# Side-chain swaps in an antibody against a Pseudomonas carrier domain

The starting design is an antibody Fv modelled against a carrier domain-containing protein from Pseudomonas.

Target sequence: MGLSVVEISVEAKVAYILSEYLGVSCKLESCLRIVEDLNVDSMGVVEIVVLIGEEFDIEVPPDQVARWRSVMDIINTVQDVLRR

Starting design: VH: QVQLQQSDAELVKPGASVKISCKASGYTSTNYFAHWAKQKPEQGLEWIGYIQLDSGDTKYNEKFKGKATLTADKSSSTAYMQLNSLTSEDSAVYFCKRGIKEHWGQGTTLTVSS VL: DIQMTQSPASLSVSVGETVTITCRASENIEYMLAWYQQKQGKSPQLLVYAASALADGVPSRFSGSGSGTQYSLKINSLQSEDFGSYYCQHAYEAPYTFGGGTRLEIK

Co-folded model of the target and the binder:
Amino acid sequence: MGLSVVEISVEAKVAYILSEYLGVSCKLESCLRIVEDLNVDSMGVVEIVVLIGEEFDIEVPPDQVARWRSVMDIINTVQDVLRR
Amino acid sequence: QVQLQQSDAELVKPGASVKISCKASGYTSTNYFAHWAKQKPEQGLEWIGYIQLDSGDTKYNEKFKGKATLTADKSSSTAYMQLNSLTSEDSAVYFCKRGIKEHWGQGTTLTVSS
Amino acid sequence: DIQMTQSPASLSVSVGETVTITCRASENIEYMLAWYQQKQGKSPQLLVYAASALADGVPSRFSGSGSGTQYSLKINSLQSEDFGSYYCQHAYEAPYTFGGGTRLEIK
């Protein structure tokens, strides 16, 4: 069995939102790093937290945000919160 | 509500230049990019390019390099597109779009006529 | 550049029918696809983003699907306000090209 429709939807939505916010393609297979590859500063992270929280109607856990290094970490956080 | 207001329709002669504006109101700080598209009458859409309002960084469709120049004024939340050396092939409706959930301006009709 | 091939170019259908519009990308675009509706003389309006996410306020009779290079917009039980033109656009990498469009007309 492949990925579920819900799992694919989360990955696609996060990639789409970040690509629109950052103006660069957040390709899912590229393992992009938030600071090093996407040049996001601390204010950019705060804005991303707001965008993600609004899109998925969730509270993004601050302890997970503090550990975010890549776009995949953001996706994993969303998937983890939605499973709860 | 986010609204994008584009400048009024233009009627110009070949060889002229025009500058089209796209001003956001009700805009939040999360809308950093303005994209532009061209639509000739009864035809499809072509992507022209984008500008990041904060940095002024641009990306262009190769077809429009030299034709279009994108600029922005962050303090007024306004993006601009200048079209140079106009010909009848530039007659079209030009749209801006901004925001994560893709707000579109009302379009600016450009008519290039002898 | 990524080419978007949209079909059909036009359709003539009746209210209450179901329609499917397709877009094929020349390479994998990883769900980075939006669908727009455009009424005559108006600006485009977002229907679907990220291939399948419905934009706010869009009726549930609209749905998007697909993956890789093949994507579809489905409209169930057409209403009179659904007639107009439809476009796909990829958001994978610049230039962000559009499909050629589909004109949906009343039969």

Binder residues carry H: (heavy chain) or L: (light chain), target residues have no prefix, and numbering is sequential along each chain. Every structure and binding outcome here is computed, with nothing measured.

CDR-H1 lies against Y21, L22, G23 and E47, while CDR-H3 reaches I17, E20 and E55. The light chain surrounds Y16 on a target helix and extends to the loop around K27. Each variant is built from, and compared with, the best design so far, called the reference.

## Variant 1

Problem: What do H:Y32F, H:I100Y and L:Y96F do?

Solution: They are predicted to impair binding. Without its hydroxyl, H:F32 loses the hydrogen bond to E47, and it also leaves Y21. H:Y100 gives up Y21 but reaches L51 and hydrogen-bonds to E20 and E55, apparently too little compensation. L:F96 makes no lasting contact.

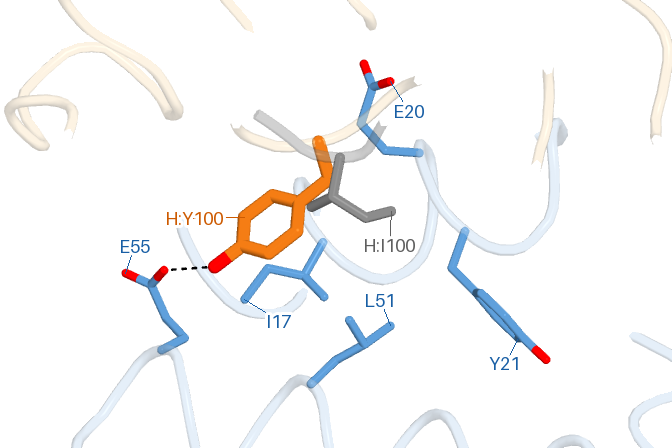
H:I100Y near I17, E20, L51 and E55, with the old side chain gray, the new one orange and target residues blue. Dashes in these pictures mark polar contacts in a single prediction; the discussion ignores those that don't recur across predictions.

## Variant 2

Problem: How does the design fare with H:S29F, H:F33L and L:Y49D?

Solution: Predicted binding is greatly impaired. The variant has no reliable pose, so its contacts are unknown. The swaps remove aromatic rings from beside Y21 and Y16, and aspartate at framework position L:49 might repel E55, the tyrosine's hydrogen-bond partner.

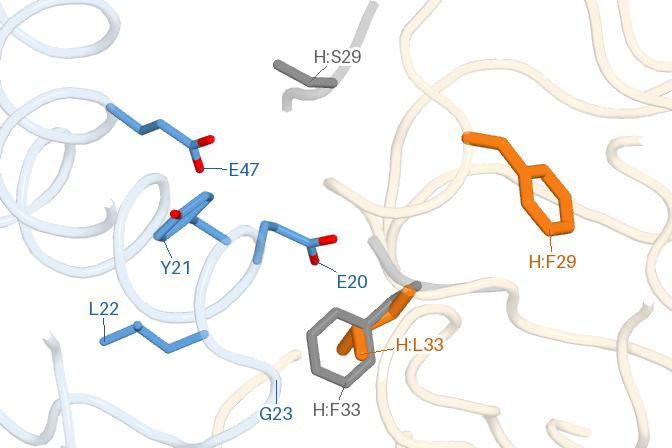
H:F33L and H:S29F laid onto the reference pose, with Y21, L22, G23 and E47.

## Variant 3

Problem: What follows from L:E30G, L:Y31I and L:E93Y?

Solution: The set is predicted to impair binding severely, and the model cannot place the antibody with confidence. The old residues hydrogen-bond to the L28 backbone, cover I8 and A12, and pair with K27, respectively. Losing any of these could matter.

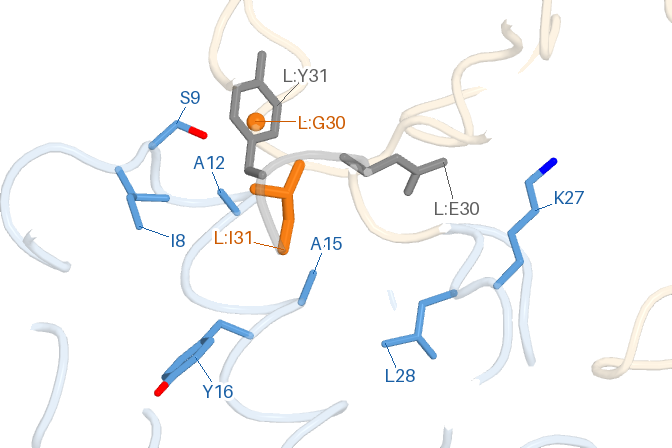
L:Y31I and L:E30G with I8, A12, K27 and L28.

## Variant 4

Problem: How do H:F33Y, H:I100P and L:E30G compare with the reference?

Solution: They sharply impair predicted binding. H:Y33 adds a hydrogen bond to the L22 backbone but leaves Y21. H:P100 keeps only E20, losing I17 and Y21, and L:G30 merely grazes L28. Both chains give up packing, a likely cause.

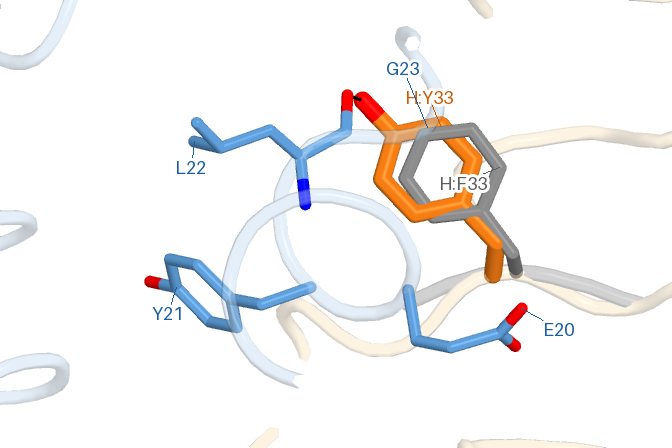
H:F33Y beside E20, Y21, L22 and G23.

## Variant 5

Problem: What if H:F33Y comes with H:E102D and L:M32L?

Solution: This combination is predicted to impair binding. H:Y33 keeps the ring's packing and bonds to the L22 backbone, L:L32 still meets A15 and Y16, and H:N31 gains hydrogen bonds to Y21 and E47. The visible loss is the bond to Y16, which the shorter H:D102 no longer makes, though that swap is not tested alone.

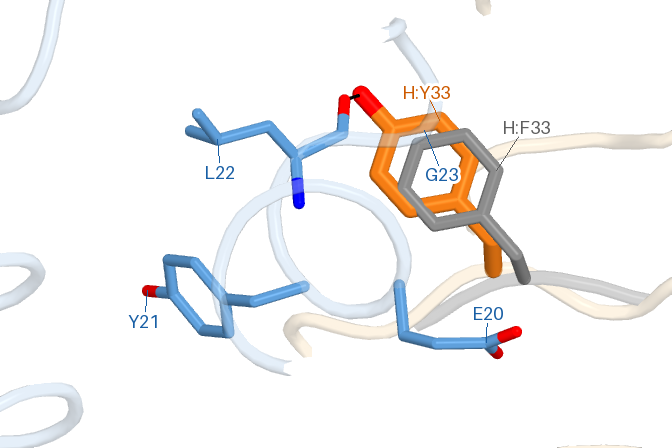
H:F33Y with target residues E20 through G23.

## Variant 6

Problem: What is the effect of L:M32L, L:A91V and L:Y96R?

Solution: These swaps are predicted to improve binding, and all enter the reference. In CDR-L3, a tyrosine that only brushes G23 and S25 becomes an arginine that forms a salt bridge with E20. H:K97 also pairs with E20. L:L32 and L:V91 stay against Y16, now joined by L:A34. Charge pairing and a snugger fit around that ring may both contribute.

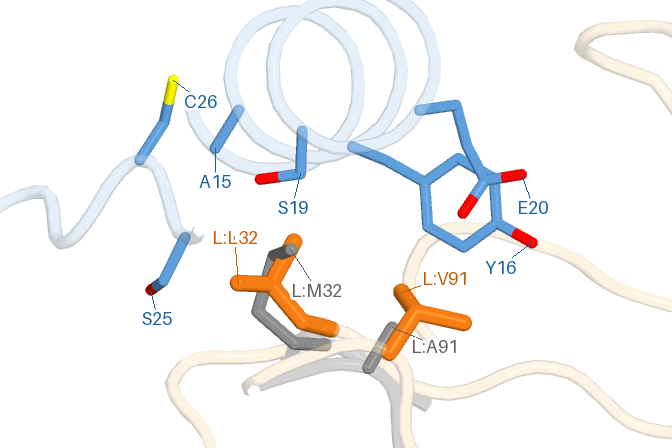
L:M32L and L:A91V near A15, Y16, S19 and E20.

## Variant 7

Problem: What happens with L:A50L, L:V91Y and L:E93D?

Solution: Modelled binding is badly impaired, with no dependable pose. In the reference, L:A50 of CDR-L2 sits against A12, K13 and Y16, and L:V91 also touches Y16. Enlarging both plausibly crowds the helix.

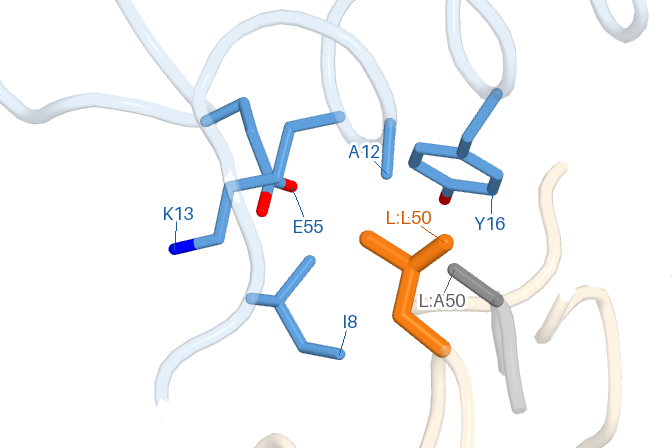
L:A50L with A12, K13 and Y16.

## Variant 8

Problem: How do H:I100S, H:K101R and L:A34G affect the design?

Solution: They are predicted to impair binding greatly. Small, polar H:S100 loses the isoleucine's packing against I17, Y21 and L51. H:R101 keeps the positive charge but not the E55 salt bridge, so matching charge does not guarantee matching geometry. L:G34 lacks the methyl group that meets Y16.

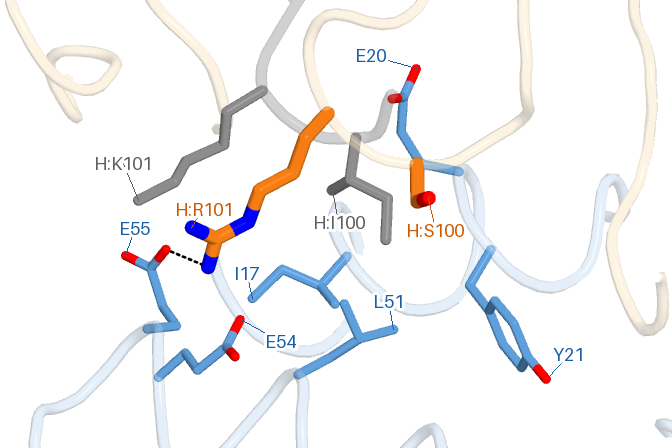
H:I100S and H:K101R near I17, Y21, L51, E54 and E55.

## Variant 9

Problem: What comes of H:Y27F, L:E30D and L:R96L?

Solution: The prediction is impaired binding. Leucine at L:96 cannot form the E20 salt bridge, and the shorter L:D30 loses K27, E29 and the bond to the L28 backbone. Neither residue at H:27 engages the target, which points toward the light-chain swaps.

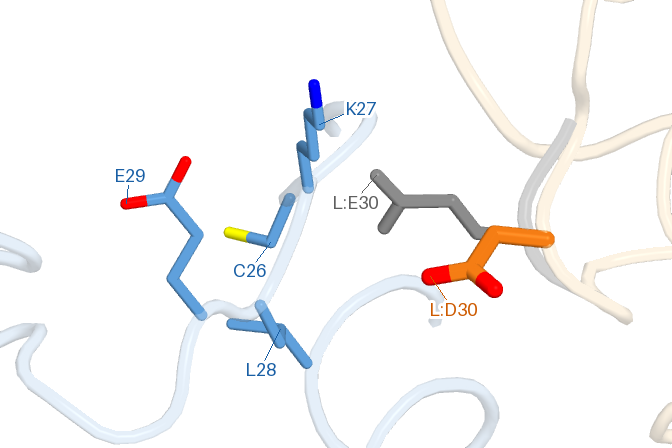
L:E30D beside K27, L28 and E29.

## Variant 10

Problem: What does H:F33A do alongside the reversions L:L32M and L:R96Y?

Solution: Together they impair predicted binding. H:A33 only skims the Y21 to G23 stretch that the ring covers, and L:Y96 forfeits the E20 salt bridge. L:M32 touches the same residues as leucine, making it the least likely cause.

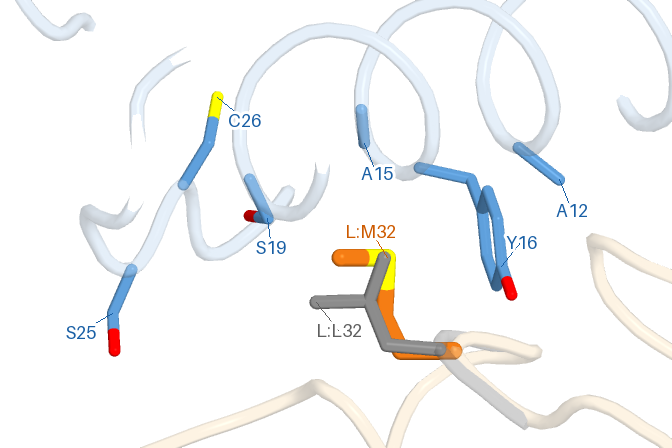
L:L32M near A12, A15, Y16 and S19.

## Variant 11

Problem: Where do H:Y32S, H:F33L and L:Y31I lead?

Solution: They are predicted to impair binding substantially. Each replaces an aromatic ring with something smaller: H:S32 leaves Y21, H:L33 loses Y21 and L22, and L:I31 keeps A12 but not I8. L:E30 also loses its bond to L28, suggesting that the effects spread beyond the swapped sites.

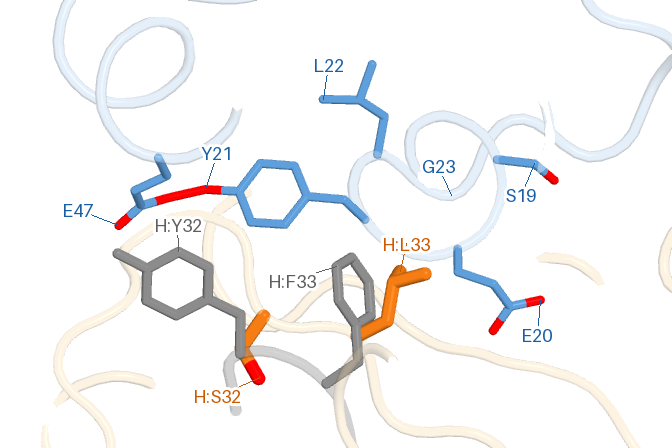
H:F33L and H:Y32S with E20, Y21, L22 and G23.

## Variant 12

Problem: How does the reference respond to H:Y50H, L:Y31V and L:Y49K?

Solution: Predicted binding is strongly impaired. H:H50 in CDR-H2 loses the hydrogen bond to the G23 backbone, L:V31 loses I8, and L:E30 no longer bonds to L28. New salt bridges, L:K49 with E55 and H:K101 with E54, apparently cannot make up for this.

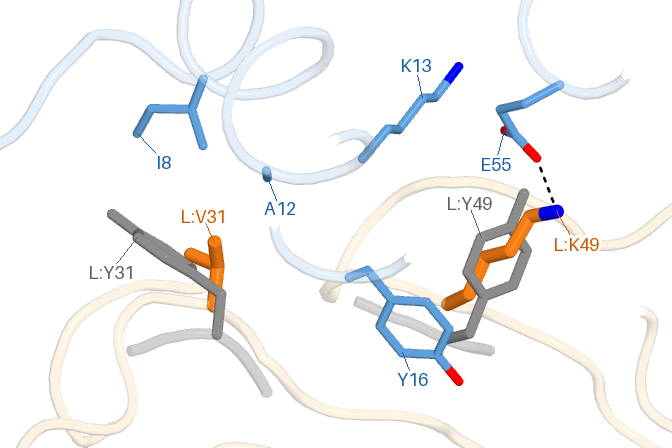
L:Y49K and L:Y31V near I8, A12, Y16 and E55.

## Variant 13

Problem: What results from H:F33S, H:I100V and H:K101Y?

Solution: The trio is predicted to impair binding by a wide margin, and no trustworthy pose emerges. Removing the H:33 ring and the charge that pairs with E55 seems more disruptive than trimming isoleucine to valine, but no new contacts are available to confirm it.

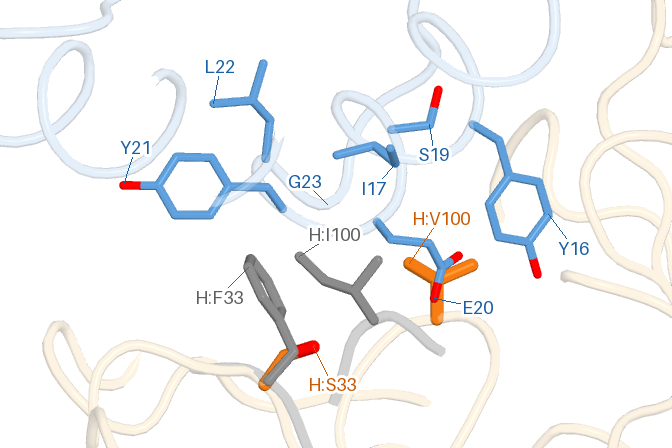
H:I100V and H:F33S laid onto the reference pose, with I17, E20, Y21 and L22.

## Variant 14

Problem: What do H:N31R, H:F33Y and H:G99A change?

Solution: They improve predicted binding, and this variant becomes the reference. Where asparagine has no stable contact, the long H:R31 forms salt bridges with D41 and E47, lies against M43 and hydrogen-bonds to Y21. H:Y33 adds its bond to the L22 backbone, and the H:A99 methyl meets E20. H:K101 gains E54, while H:I100 loses I17. Since H:F33Y also appears in variants that fare worse, arginine is a tempting explanation, but it is not isolated.

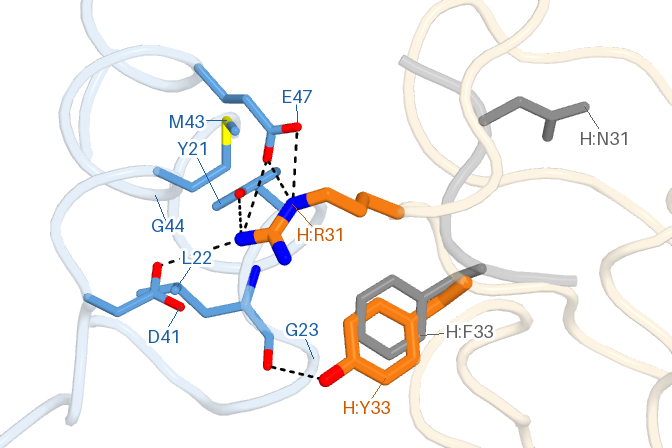
H:F33Y and H:N31R with Y21, L22, D41, M43 and E47.

## Variant 15

Problem: How do H:R31K, H:K97Y and L:Y49H fare?

Solution: They are expected to impair binding. H:K31 retains D41 but loses E47, M43 and Y21, perhaps because lysine's single amino group spans fewer partners than arginine's broad guanidinium. H:Y97 has no steady partner, and L:H49 preserves the tyrosine's contacts. L:E30 also loses its bond to L28.

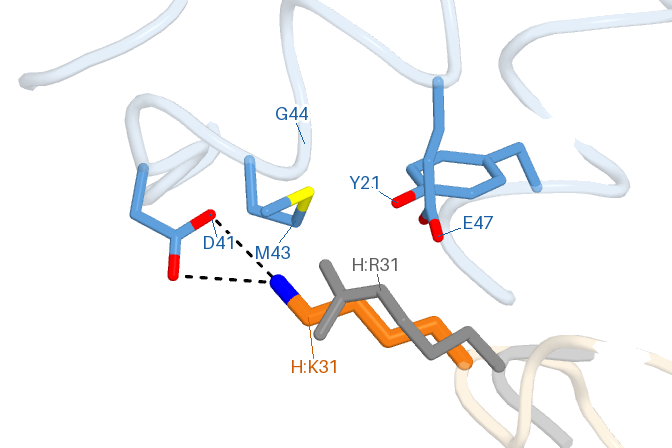
H:R31K near Y21, D41, M43 and E47.

## Variant 16

Problem: What happens with H:Y32W, H:I100V and L:Y92D?

Solution: Binding is predicted to improve, so the swaps are carried forward. L:D92 still hydrogen-bonds to S25 and touches K27, and its negative charge adds a salt bridge to that lysine. The L:N28 backbone also bonds to K27. H:V100 keeps E20, Y21 and L51. The gains at K27 offer the likeliest reason, and contacts explain no role for H:W32, which has no steady target partner.

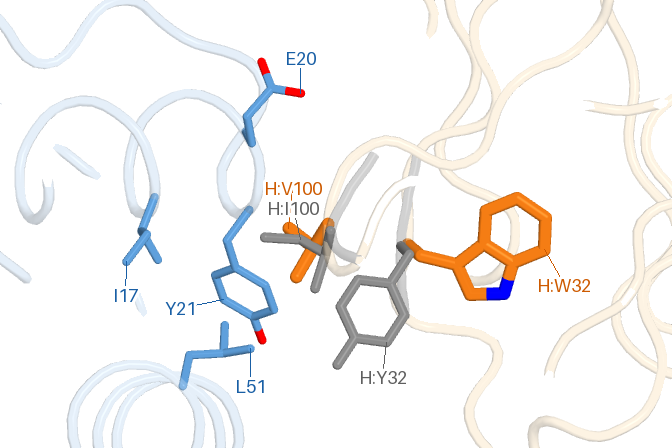
H:I100V and H:Y32W with I17, E20, Y21 and L51.

## Variant 17

Problem: What is the effect of H:A99H, L:A34I and L:R96I?

Solution: Computed binding is heavily impaired, and the pose is uncertain. Isoleucine cannot reproduce the L:R96 salt bridge to E20 or its hydrogen bond to the S19 backbone. The two alanines sit directly against E20 and Y16, where larger groups may not fit.

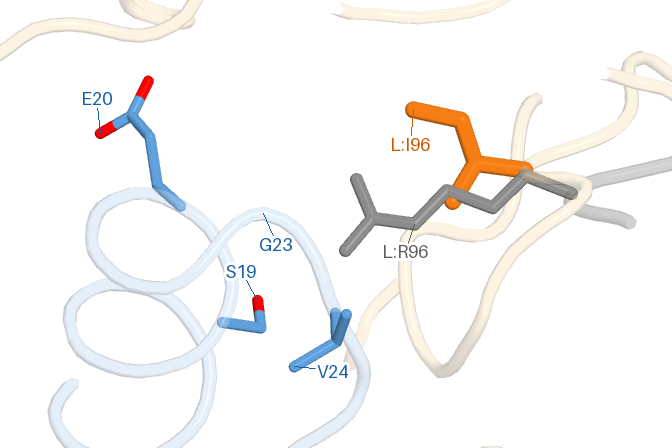
L:R96I with S19, E20, G23 and V24.

## Variant 18

Problem: What follows from L:N28G, L:A50Y and L:R96K?

Solution: These swaps are predicted to impair binding greatly, leaving no convincing placement. Tyrosine at L:50 may crowd A12, K13 and Y16, as suspected for leucine. Lysine keeps the charge at L:96 but might not reach both S19 and E20.

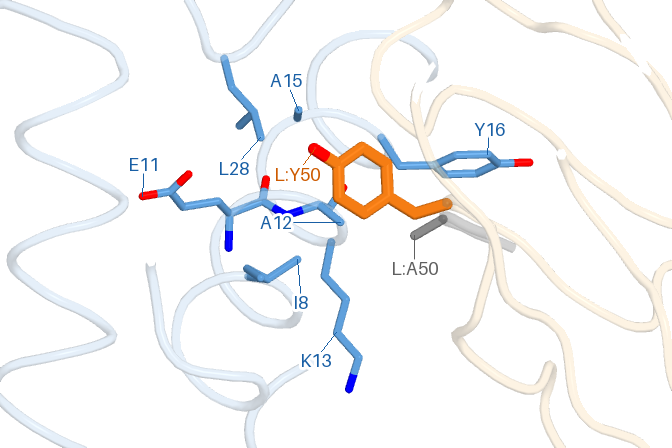
L:A50Y laid onto the reference pose, with A12, K13 and Y16.

## The final design

The best design is variant 16, which also carries the swaps of variants 6 and 14. It is predicted to bind far better than the start, with a confidently modelled interface.

Final sequence: VH: QVQLQQSDAELVKPGASVKISCKASGYTSTRWYAHWAKQKPEQGLEWIGYIQLDSGDTKYNEKFKGKATLTADKSSSTAYMQLNSLTSEDSAVYFCKRAVKEHWGQGTTLTVSS VL: DIQMTQSPASLSVSVGETVTITCRASENIEYLLAWYQQKQGKSPQLLVYAASALADGVPSRFSGSGSGTQYSLKINSLQSEDFGSYYCQHVDEAPRTFGGGTRLEIK

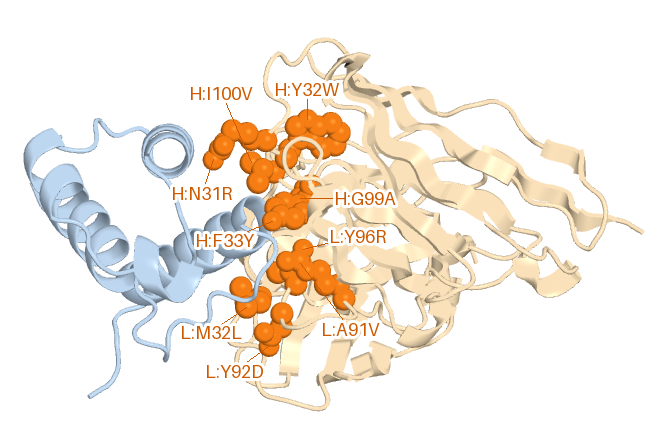
The whole final complex, with the target pale blue, the binder pale orange and side chains that differ from the start as orange spheres.

## What this target wants

Because the swaps come in groups, preferences at single positions are inferences. The predictions favor well-placed complementary charges: arginine at H:31 for D41 and E47, arginine at L:96 for E20, lysine at H:101 for E54 or E55, and aspartate at L:92 for K27.

They also favor side chains that can hydrogen-bond to exposed backbone, with tyrosines at H:33 and H:50 for L22 and G23, and glutamate at L:30 for L28. Valine or isoleucine suits H:100, beside Y21 and L51. Around Y16, the preferred side chains are nonpolar and mostly compact (L:L32, L:A34, L:A50 and L:V91), flanked by L:Y31 over I8 and A12 and by L:Y49 reaching E55.

The predictions argue against adding bulk at L:34, L:50, L:91 or H:99, removing the rings at H:33 or L:31, putting serine or proline at H:100, and shortening L:E30. Even swaps that preserve charge deserve caution, since reach and shape appear to matter alongside it.